# A nanobody against an HPt domain-containing protein from Paraglaciecola

The starting design was a 126-residue nanobody that laid its CDR3 along the N-terminal loop of the target, an HPt domain-containing protein from Paraglaciecola, while CDR1 and CDR2 rested on nearby helices. Every structure and binding effect I describe, however plausible, was computed rather than measured.

Here is the target: MNQDPIIFDVGFALRQFSGNESLLVKMLGKFNEQYQGVEETLVSDIRLQNLDAVRQQVHTIKGVSGNLGMIALHQASRDFEAKIKSEAPETLNCNQYISVLKQTLTMTNEYANTVQSADAATSNAAQGEVNPQGKQELLKALKRNEFITPDKLEQYIRDCALDNDTQSALRNAIDDLDYPAAIALLE

And here is the starting nanobody: QVQLQESGGGLVMTGGSLRLSCAVSGRNFVLVEMAWFRQAPGKEREFVSGMNLITDTTYSADSVKDRFTISRDKTKNTVYLQMNSLKPEDTAVYYCAATLVFRLNPSPLPEQYDYWGQGTQVTVSS

This is the structural model for those sequences.
């Protein structure tokens, strides 16, 4: 029985970001931007026998991929780094490493797009029309001095379509139980 | 917390068809792989068919690949197993499973799945 290698361990990656899926997606985007097209650099450096540059690049990718849960790429980076140290420069071949790198970039980008599409669908369901019921429910709870759990607060914030500064001020006011301040932020 | 609930099992004659459903609820994360497993009396739980929910890539065990089809409905958070041309050998409890580990093809190993349903009985009579 054969099992494909793990391209991306999402559970591990989410734990690295304390469950913050949006931050994980942002970091995947930075990884994809950083390493888009890096195969051309690697091929050129090998052809020019700039093997210290190749090793340093692969070593950096090894560390980043390990932190992001990119298991196949991490393992391939470790293996390729060892080959750079032990094989003659004229026999060094990066084709398999580049294949794993491209697969990782493609599939983690597809994951990020799927998360963003799911977020957009949720936002459109709540925000495709400003959700006046969500804002009114929050105002009603605040005026009645009802306890607002952190989970319920985040649901309200998603429904209200507030800018980031207002969201932060609202969270702080409610965490401090300063409901008059929270109401003032919502008018 | 993720909860999986299978439905659609039952009794069917050899050659018949059934469609199993797996409803997903309580999800706080995008799930990345889901699969159907089955367990016949006295046997180990075995892989039937799986789906990568990011790429929609599917993979099925050789014994069922021409007869069973996994699919999903994104709007209902539901994964399906369409079972055609059923044989007595397909008699088992069918389980759906899910994981946050992303591979090109879904894993056939039960220990790779983090979430499991309670199972639905499928019985195929002669």
């Amino acid at each position: 029985m054969n099992q494909d290698p793990i391209i991306f361990d999402v559970g591990f990656a989410l734990r690295q970001f304390s469950g913050n899926e949006s931050l994980l997606v942002k970091m995947l985007g930075k990884f994809n931007e950083q390493y888009q097209g890096v195969e051309e650099t690697l091929v050129s450096d090998i052809r020019l026998q700039n093997l210290d540059a190749v090793r340093q690049q692969v070593h950096t990718i090894k560390g980043v991929s390990g932190n992001l849960g990119m298991i196949a790429l991490h393992q391939a980076s470790r293996d390729f780094e060892a080959k750079i140290k032990s094989e003659a420069p004229e026999t060094l071949n990066c084709n398999q490493y580049i294949s794993v790198l491209k697969q990782t970039l493609t599939m983690t980008n597809e994951y990020a797009n799927t998360v963003q599409s799911a977020d957009a669908a949720t936002s459109n369901a709540a925000q495709g029309e400003v959700n006046p019921q969500g804002k009114q429910e929050l105002l009603k709870a605040l005026k009645r001095n009802e306890f607002i759990t952190p989970d319920k607060l985040e649901q309200y914030i998603r429904d209200c379509a507030l800018d980031n500064d207002t969201q932060s001020a609202l969270r702080n006011a409610i965490d401090d139980l300063d409901y008059p301040a929270a109401i003032a932020l919502l008018e | 917390q993720v909860q999986l609930q299978e439905s659609g099992g039952g009794l069917v004659m050899t050659g018949g068809s059934l469609r199993l459903s797996c409803a997903v609820s309580g999800r706080n994360f995008v799930l990345v792989e889901m699969a159907w497993f089955r367990q016949a009396p006295g046997k180990e739980r075995e892989f039937v068919s799986g789906m990568n929910l990011i790429t929609d890539t599917t993979y099925s065990a050789d014994s069922v690949k021409d007869r069973f089809t996994i699919s999903r409905d994104k709007t209902k958070n539901t994964v399906y197993l369409q079972m055609n041309s059923l044989k007595p050998e397909d008699t088992a409890v069918y389980y759906c499973a899910a994981t946050l580990v992303f591979r090109l093809n879904p894993s056939p190993l039960p220990e790779q799945y983090d979430y499991w349903g309670q199972g639905t009985q499928v019985t195929v009579s002669s």

Numbering runs sequentially along each chain, with no antibody scheme applied.

In CDR3, the backbone of L100 hydrogen-bonded to that of target V10, and the backbone of F102 to those of target I7 and F8, much as neighbouring strands pair. The F102 ring lay against target F8, M107 and Y111, while binder R103, N105 and S107 made hydrogen bonds around target Q3 and D4. Elsewhere, binder F29 touched target L14, V30 reached target E21 and V115, and I54 sat on target E110, Y111 and T114.

Every change was made in the nanobody, and each mutant was compared with its parent, the best design up to that point.

## R103Y

Computationally, the mutant carrying R103Y bound far worse than the parent. In CDR3, the arginine had stretched across target Q3, D4 and I6 and hydrogen-bonded to the D4 backbone. With tyrosine, no reliable pose emerged. My inference is that a long, flexible cation suited this acidic bit of loop better than a stiff, neutral ring.

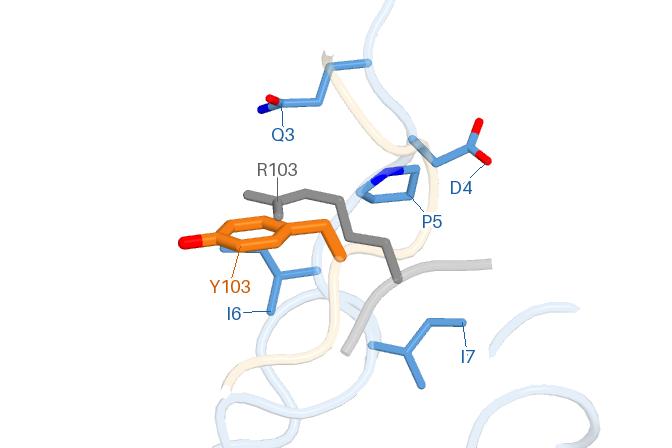
R103Y, laid onto the parent's pose, beside target Q3, D4, P5, I6 and I7, with the old side chain gray, the new one orange and target residues blue. Here and below, any dashes link polar atoms that lie close in one sampled model; some don't hold up in repeat predictions, and the text doesn't count them.

## F29Y

With F29Y, the nanobody was predicted to bind about as before. The CDR1 phenylalanine had touched target L14, and tyrosine kept that contact while also reaching target G19 and E21. So there was room for a hydroxyl, but the extra contact brought no evident benefit, and the parent stayed.

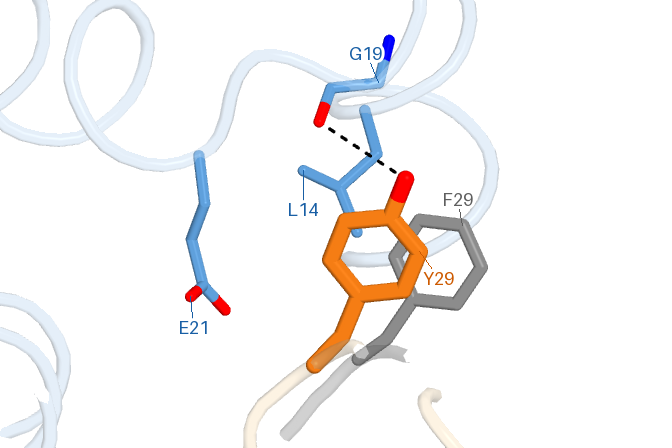
F29Y near target L14, G19 and E21.

## I54L + S107P

I54L + S107P left the modelled hold on the target far looser. Binder I54, in CDR2, had rested on target E110, Y111 and T114, and S107, in CDR3, had hydrogen-bonded to target Q3. The mutant could not be placed with confidence. Leucine branches differently from isoleucine, and proline removes a hydroxyl and constrains the backbone, so either could have been responsible.

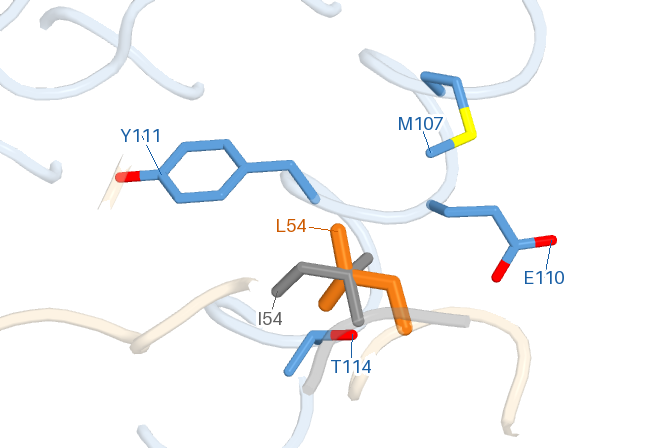
I54L near target M107, E110, Y111 and T114.

## N105H + S107E

At a glance, N105H + S107E seemed to hurt predicted binding badly. Binder N105 had hydrogen-bonded to target D4 through both backbone and side chain, while S107 held target Q3. Again there was no dependable pose. Both small polar CDR3 residues had grown, and one had turned acidic near the target's aspartate, but I cannot separate their effects.

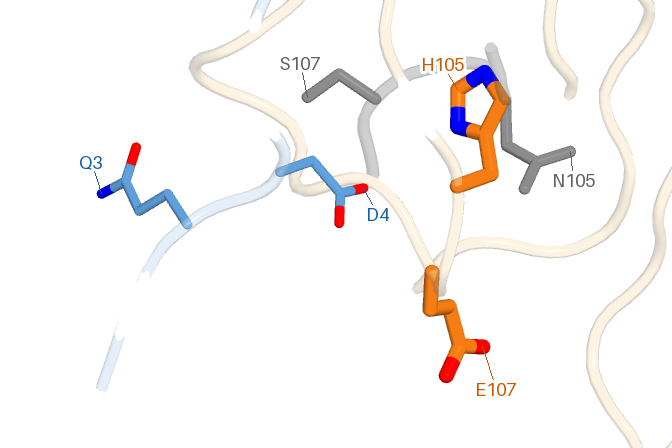
N105H + S107E beside target Q3 and D4.

## S107D

The mutant bearing S107D was expected to engage the target far less tightly than the parent. This time the serine that bonded to target Q3 changed alone, and the model still found no convincing placement. Aspartate is small, but it cannot donate a hydrogen bond as a hydroxyl does, and its charge may have been unwelcome near target D4.

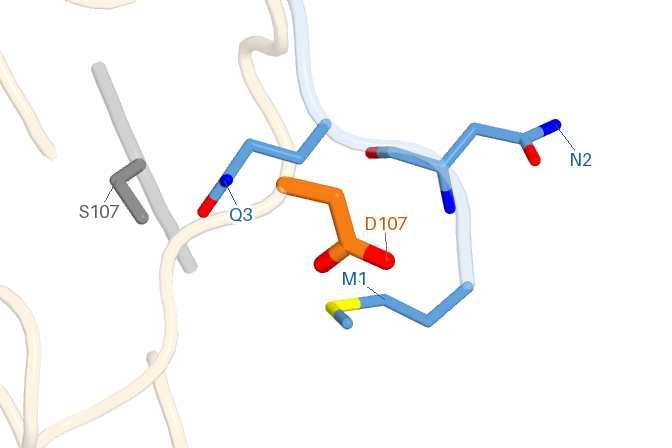
S107D, laid onto the parent's pose, beside target M1, N2 and Q3.

## L100E

In the calculation, L100E compared very unfavorably with the parent. This CDR3 leucine had paired its backbone with target V10 and leaned on V10 and G11, at the start of a helix. The glutamate mutant had no trustworthy pose. That small nonpolar patch probably offered little to compensate a charge for losing its water.

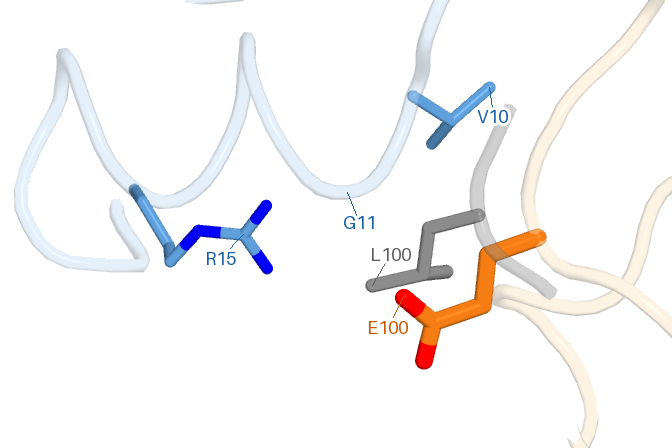
L100E near target V10, G11 and R15.

## L31R

Given L31R, the nanobody was predicted to bind far more readily. The CDR1 leucine had made no lasting contact, whereas arginine formed a salt bridge with target E21 and lay against E21 and V115. Its neighbours adjusted: binder F29 left target L14, and V30 moved from target E21 and V115 to T114. In CDR3, F102 picked up target V10, and L104 target D4.

The likely lesson is that a long, positive side chain put an idle position to work on an acidic surface. This mutant became the parent.

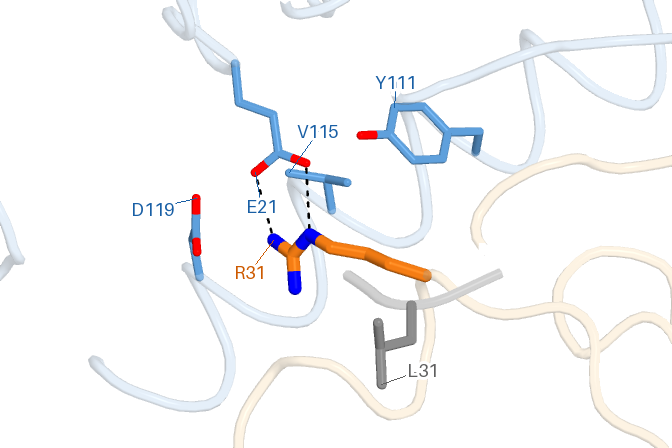
L31R near target E21, Y111, V115 and D119.

## V30F

V30F left the computed hold about where it was. The CDR1 valine had rested on target T114, which the larger phenylalanine only grazed. Binder R31 traded its packing on target E21 for Y111 and T114, and R103 gained target P5. The ring apparently found nothing to fill, and the valine stayed.

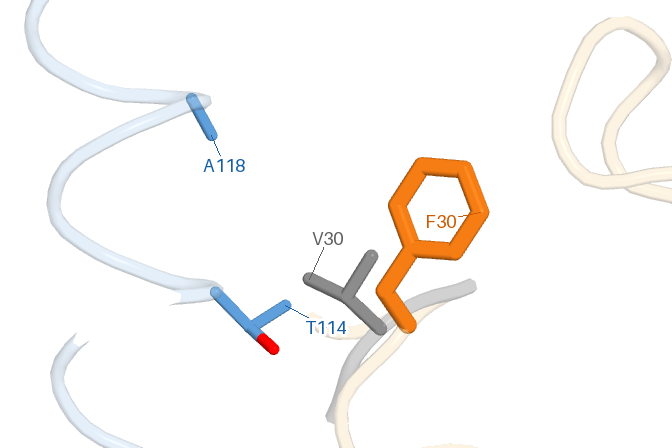
V30F near target T114 and A118.

## F102L

On a first reading of the prediction, F102L seemed neutral for binding. Leucine preserved the CDR3 backbone bonds to target I7 and F8, and touched target F8 and M107 where phenylalanine had touched V10 and M107. Binder V32 gained target V10 and Y111, and L100 added a backbone bond to target G11, while V30 left target T114 and R31 lost its salt bridge to target E21.

This suggests that a sizeable hydrophobic side chain could serve here without being aromatic. The parent kept its phenylalanine.

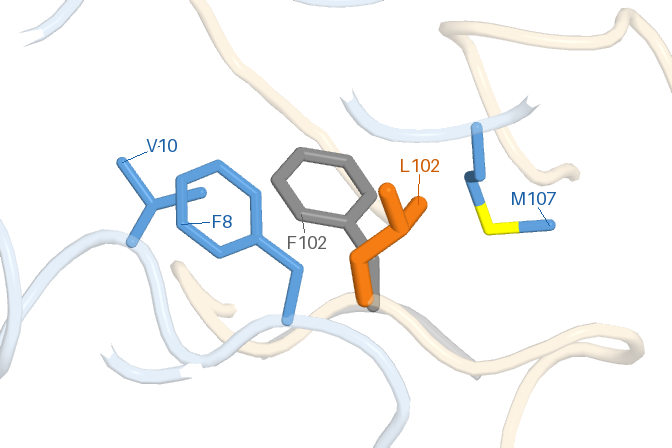
F102L against target F8, V10 and M107.

## L53H

The nanobody bearing L53H engaged the target more tightly than the parent in the model. The CDR2 leucine had had no steady partner, but histidine settled on target M107, and the pose shifted. Binder R31 switched its salt bridge from target E21 to E110 and gained T114, framework F47 met target M1, and I54 left target Y111.

A flat ring against methionine is a favorable pairing, though the new pose may have contributed too. Notice that the improvement came without the E21 bridge, so R31 apparently had a choice of acidic partners. L53H was carried forward.

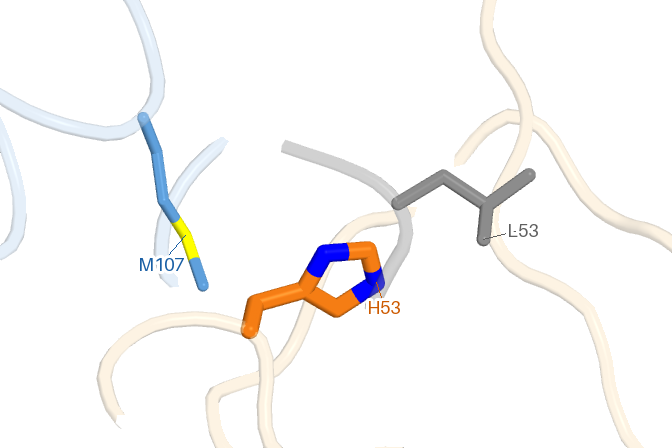
L53H beside target M107, with the old binder laid onto the new pose.

## F29V + L104A

Computationally, F29V + L104A bound better than the parent. Neither F29 nor the valine replacing it in CDR1 made steady contact. In CDR3, L104 had only brushed target D4, P5, I7, Q103 and M107, and alanine still brushed D4, I7 and M107. The gains appeared elsewhere: binder R27 hydrogen-bonded to target Y111, and R31 returned from target E110 to E21 and packed on V115.

Trimming underused bulk may have let the loops settle, but neither change was tested alone, so neither gets the credit. Both passed into the new parent.

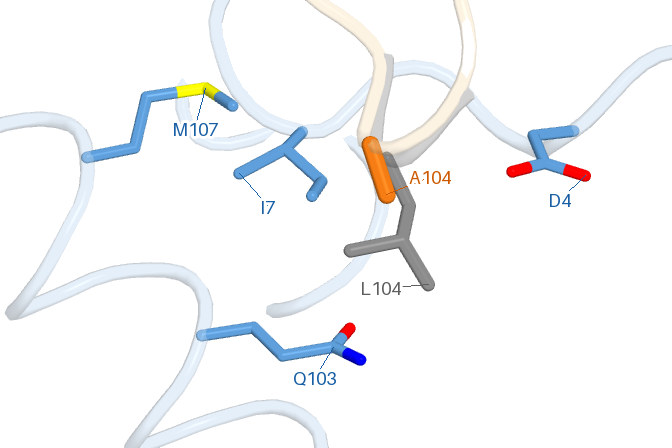
L104A near target D4, I7, Q103 and M107.

## L100Y

With L100Y in place, the nanobody was predicted to bind far less readily. Tyrosine kept the backbone bond to target V10 and even added packing on V10 and G11. But the pose shifted: binder R27 lost its hydrogen bond to target Y111, framework R72 lost a salt bridge to target E110, and I54 slid from target Q103 to E110 and Y111. The ring may have gained local contact at the expense of the wider fit. The leucine stayed.

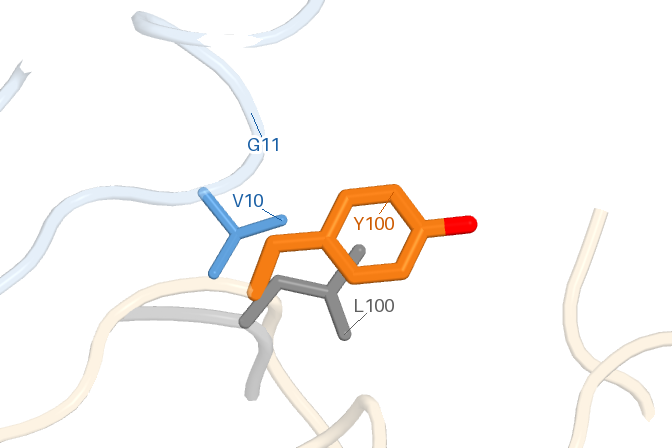
L100Y against target V10 and G11.

## R31L + R103Y

R31L + R103Y made the predicted hold much looser than the parent's. Leucine at 31 touched target Y111, T114 and V115 but could not bridge to E21. Tyrosine at 103 kept target D4 and I6, losing Q3, P5 and the hydrogen bond to the D4 backbone. Binder F47 and Y59 also let go of target M1. In earlier single changes the predictions had favored arginine at each position, so both losses probably mattered.

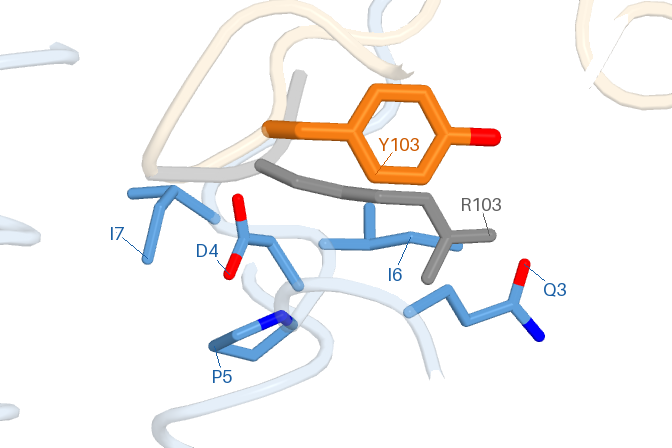
R103Y beside target Q3, D4, P5, I6 and I7.

## F102V + R103H

The short verdict on F102V + R103H was a large predicted loss of binding. In the parent, F102 covered target F8, V10, M107 and Y111, and R103 spanned target Q3 through I6. The mutant yielded no credible pose. Valine may have been too short for the hydrophobic patch, and histidine lacks arginine's reach and dependable charge, but the blame cannot be divided.

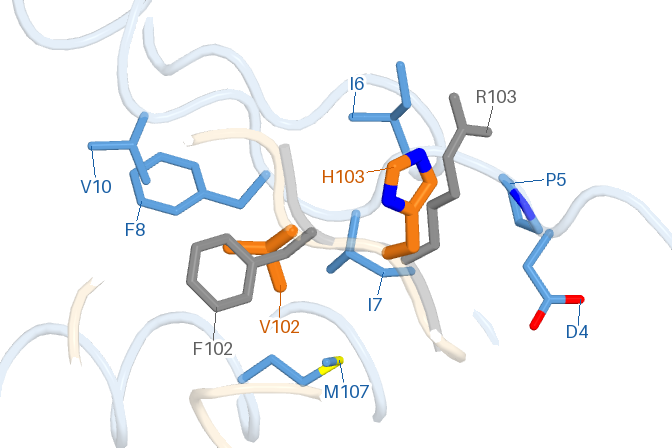
F102V + R103H near target D4, P5, I6, I7, F8, V10 and M107.

## F102Y + S107Q

The mutant bearing F102Y + S107Q was modelled as engaging the target far less tightly. Tyrosine retained the phenylalanine's backbone bonds and packing partners, whereas glutamine lost the serine's hold on target Q3. The pose shifted, and although binder R103 gained a salt bridge to target D4 and A104 a backbone bond to target P5, R27 lost target Y111 and F47 lost target M1. The missing Q3 bond is a natural suspect, but a hydroxyl in a hydrophobic patch could also have been costly.

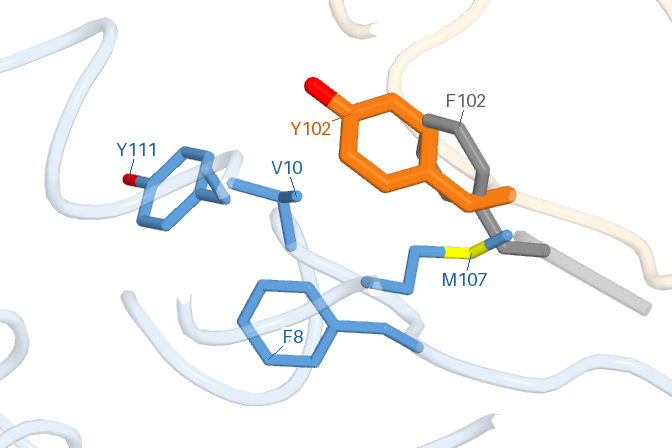
F102Y against target F8, V10, M107 and Y111.

## N105T

By computation, N105T bound plainly worse than the parent. Threonine hydrogen-bonded to target D4 through backbone and side chain, just as asparagine had, so the local contacts do not explain the result. Farther away, binder F47 and Y59 lost target M1, and I54 again moved from target Q103 to E110 and Y111. The asparagine stayed.

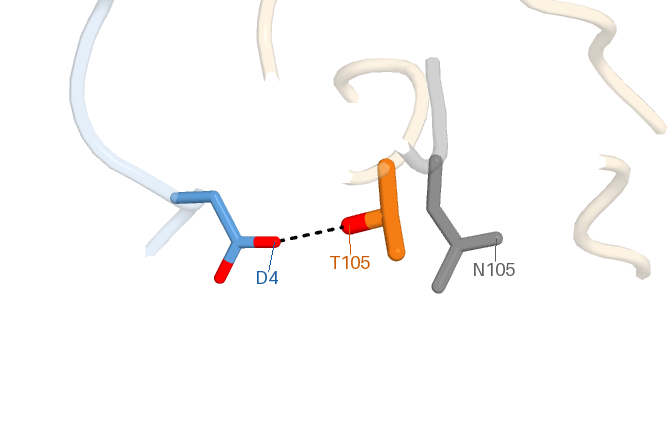
N105T beside target D4, with the old binder laid onto the new pose.

## N28Y

With N28Y, the nanobody was expected to bind much less readily. The CDR1 asparagine had rested on target T114, but tyrosine lay against target L14 instead. Next door, binder R27 lost both its salt bridge to target E21 and its hydrogen bond to target Y111, and I54 once more left target Q103. I infer that the ring rearranged CDR1 at the expense of those polar contacts. The parent stood.

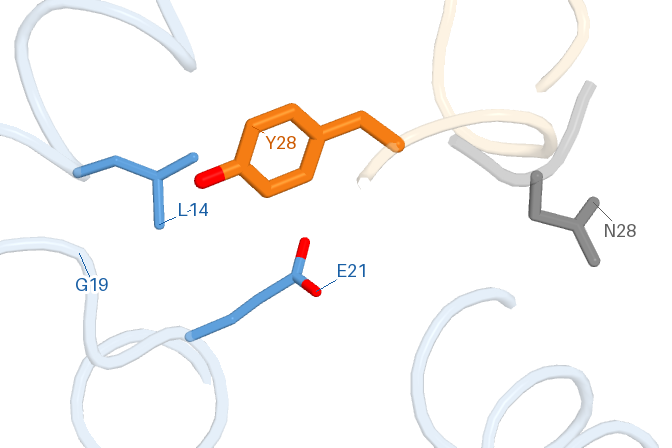
N28Y near target L14, G19 and E21, with the old binder laid onto the new pose.

## What this target wants from a binder

The best design carried F29V + L31R + L53H + L104A. It was predicted to bind far better than the start, with a confidently modelled interface.

Here is its sequence: QVQLQESGGGLVMTGGSLRLSCAVSGRNVVRVEMAWFRQAPGKEREFVSGMNHITDTTYSADSVKDRFTISRDKTKNTVYLQMNSLKPEDTAVYYCAATLVFRANPSPLPEQYDYWGQGTQVTVSS

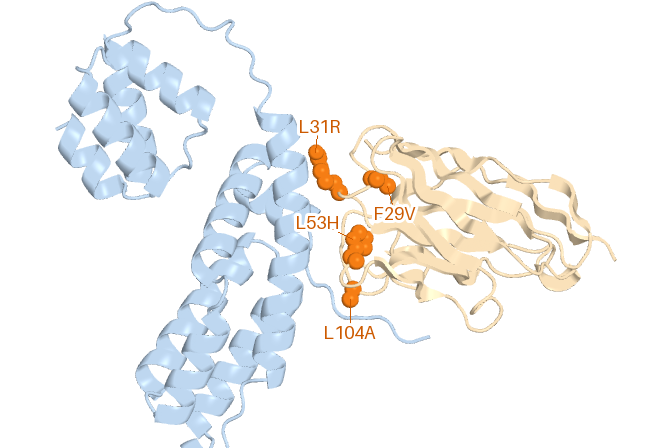
The final complex, with the target pale blue, the binder pale orange and the side chains that differ from the start as orange spheres.

The predictions favored, above all, preserving CDR3 along the target's N-terminal loop, with binder positions 100 and 102 pairing backbone to backbone with target V10, I7 and F8. They preferred leucine at 100 over a charge or a ring, and phenylalanine or leucine at 102, facing target F8 and M107. Around target Q3 and D4 they favored arginine at 103, asparagine at 105 and serine at 107. Every mutant that altered one of those three fared worse, although several carried a second change.

On the helices, the predictions favored positive charge within reach of the target's glutamates: binder R27 and R31 met target E21, and framework R72 and K74 met target E110. They also favored histidine at 53 against target M107 and, as a pair, smaller side chains at 29 and 104.

What they discouraged was acid at binder positions 100 or 107, and tyrosine at 28, 100 or 103. The improvements all came from positions that had been making little or no steady contact, while changes to the established anchors were at best neutral.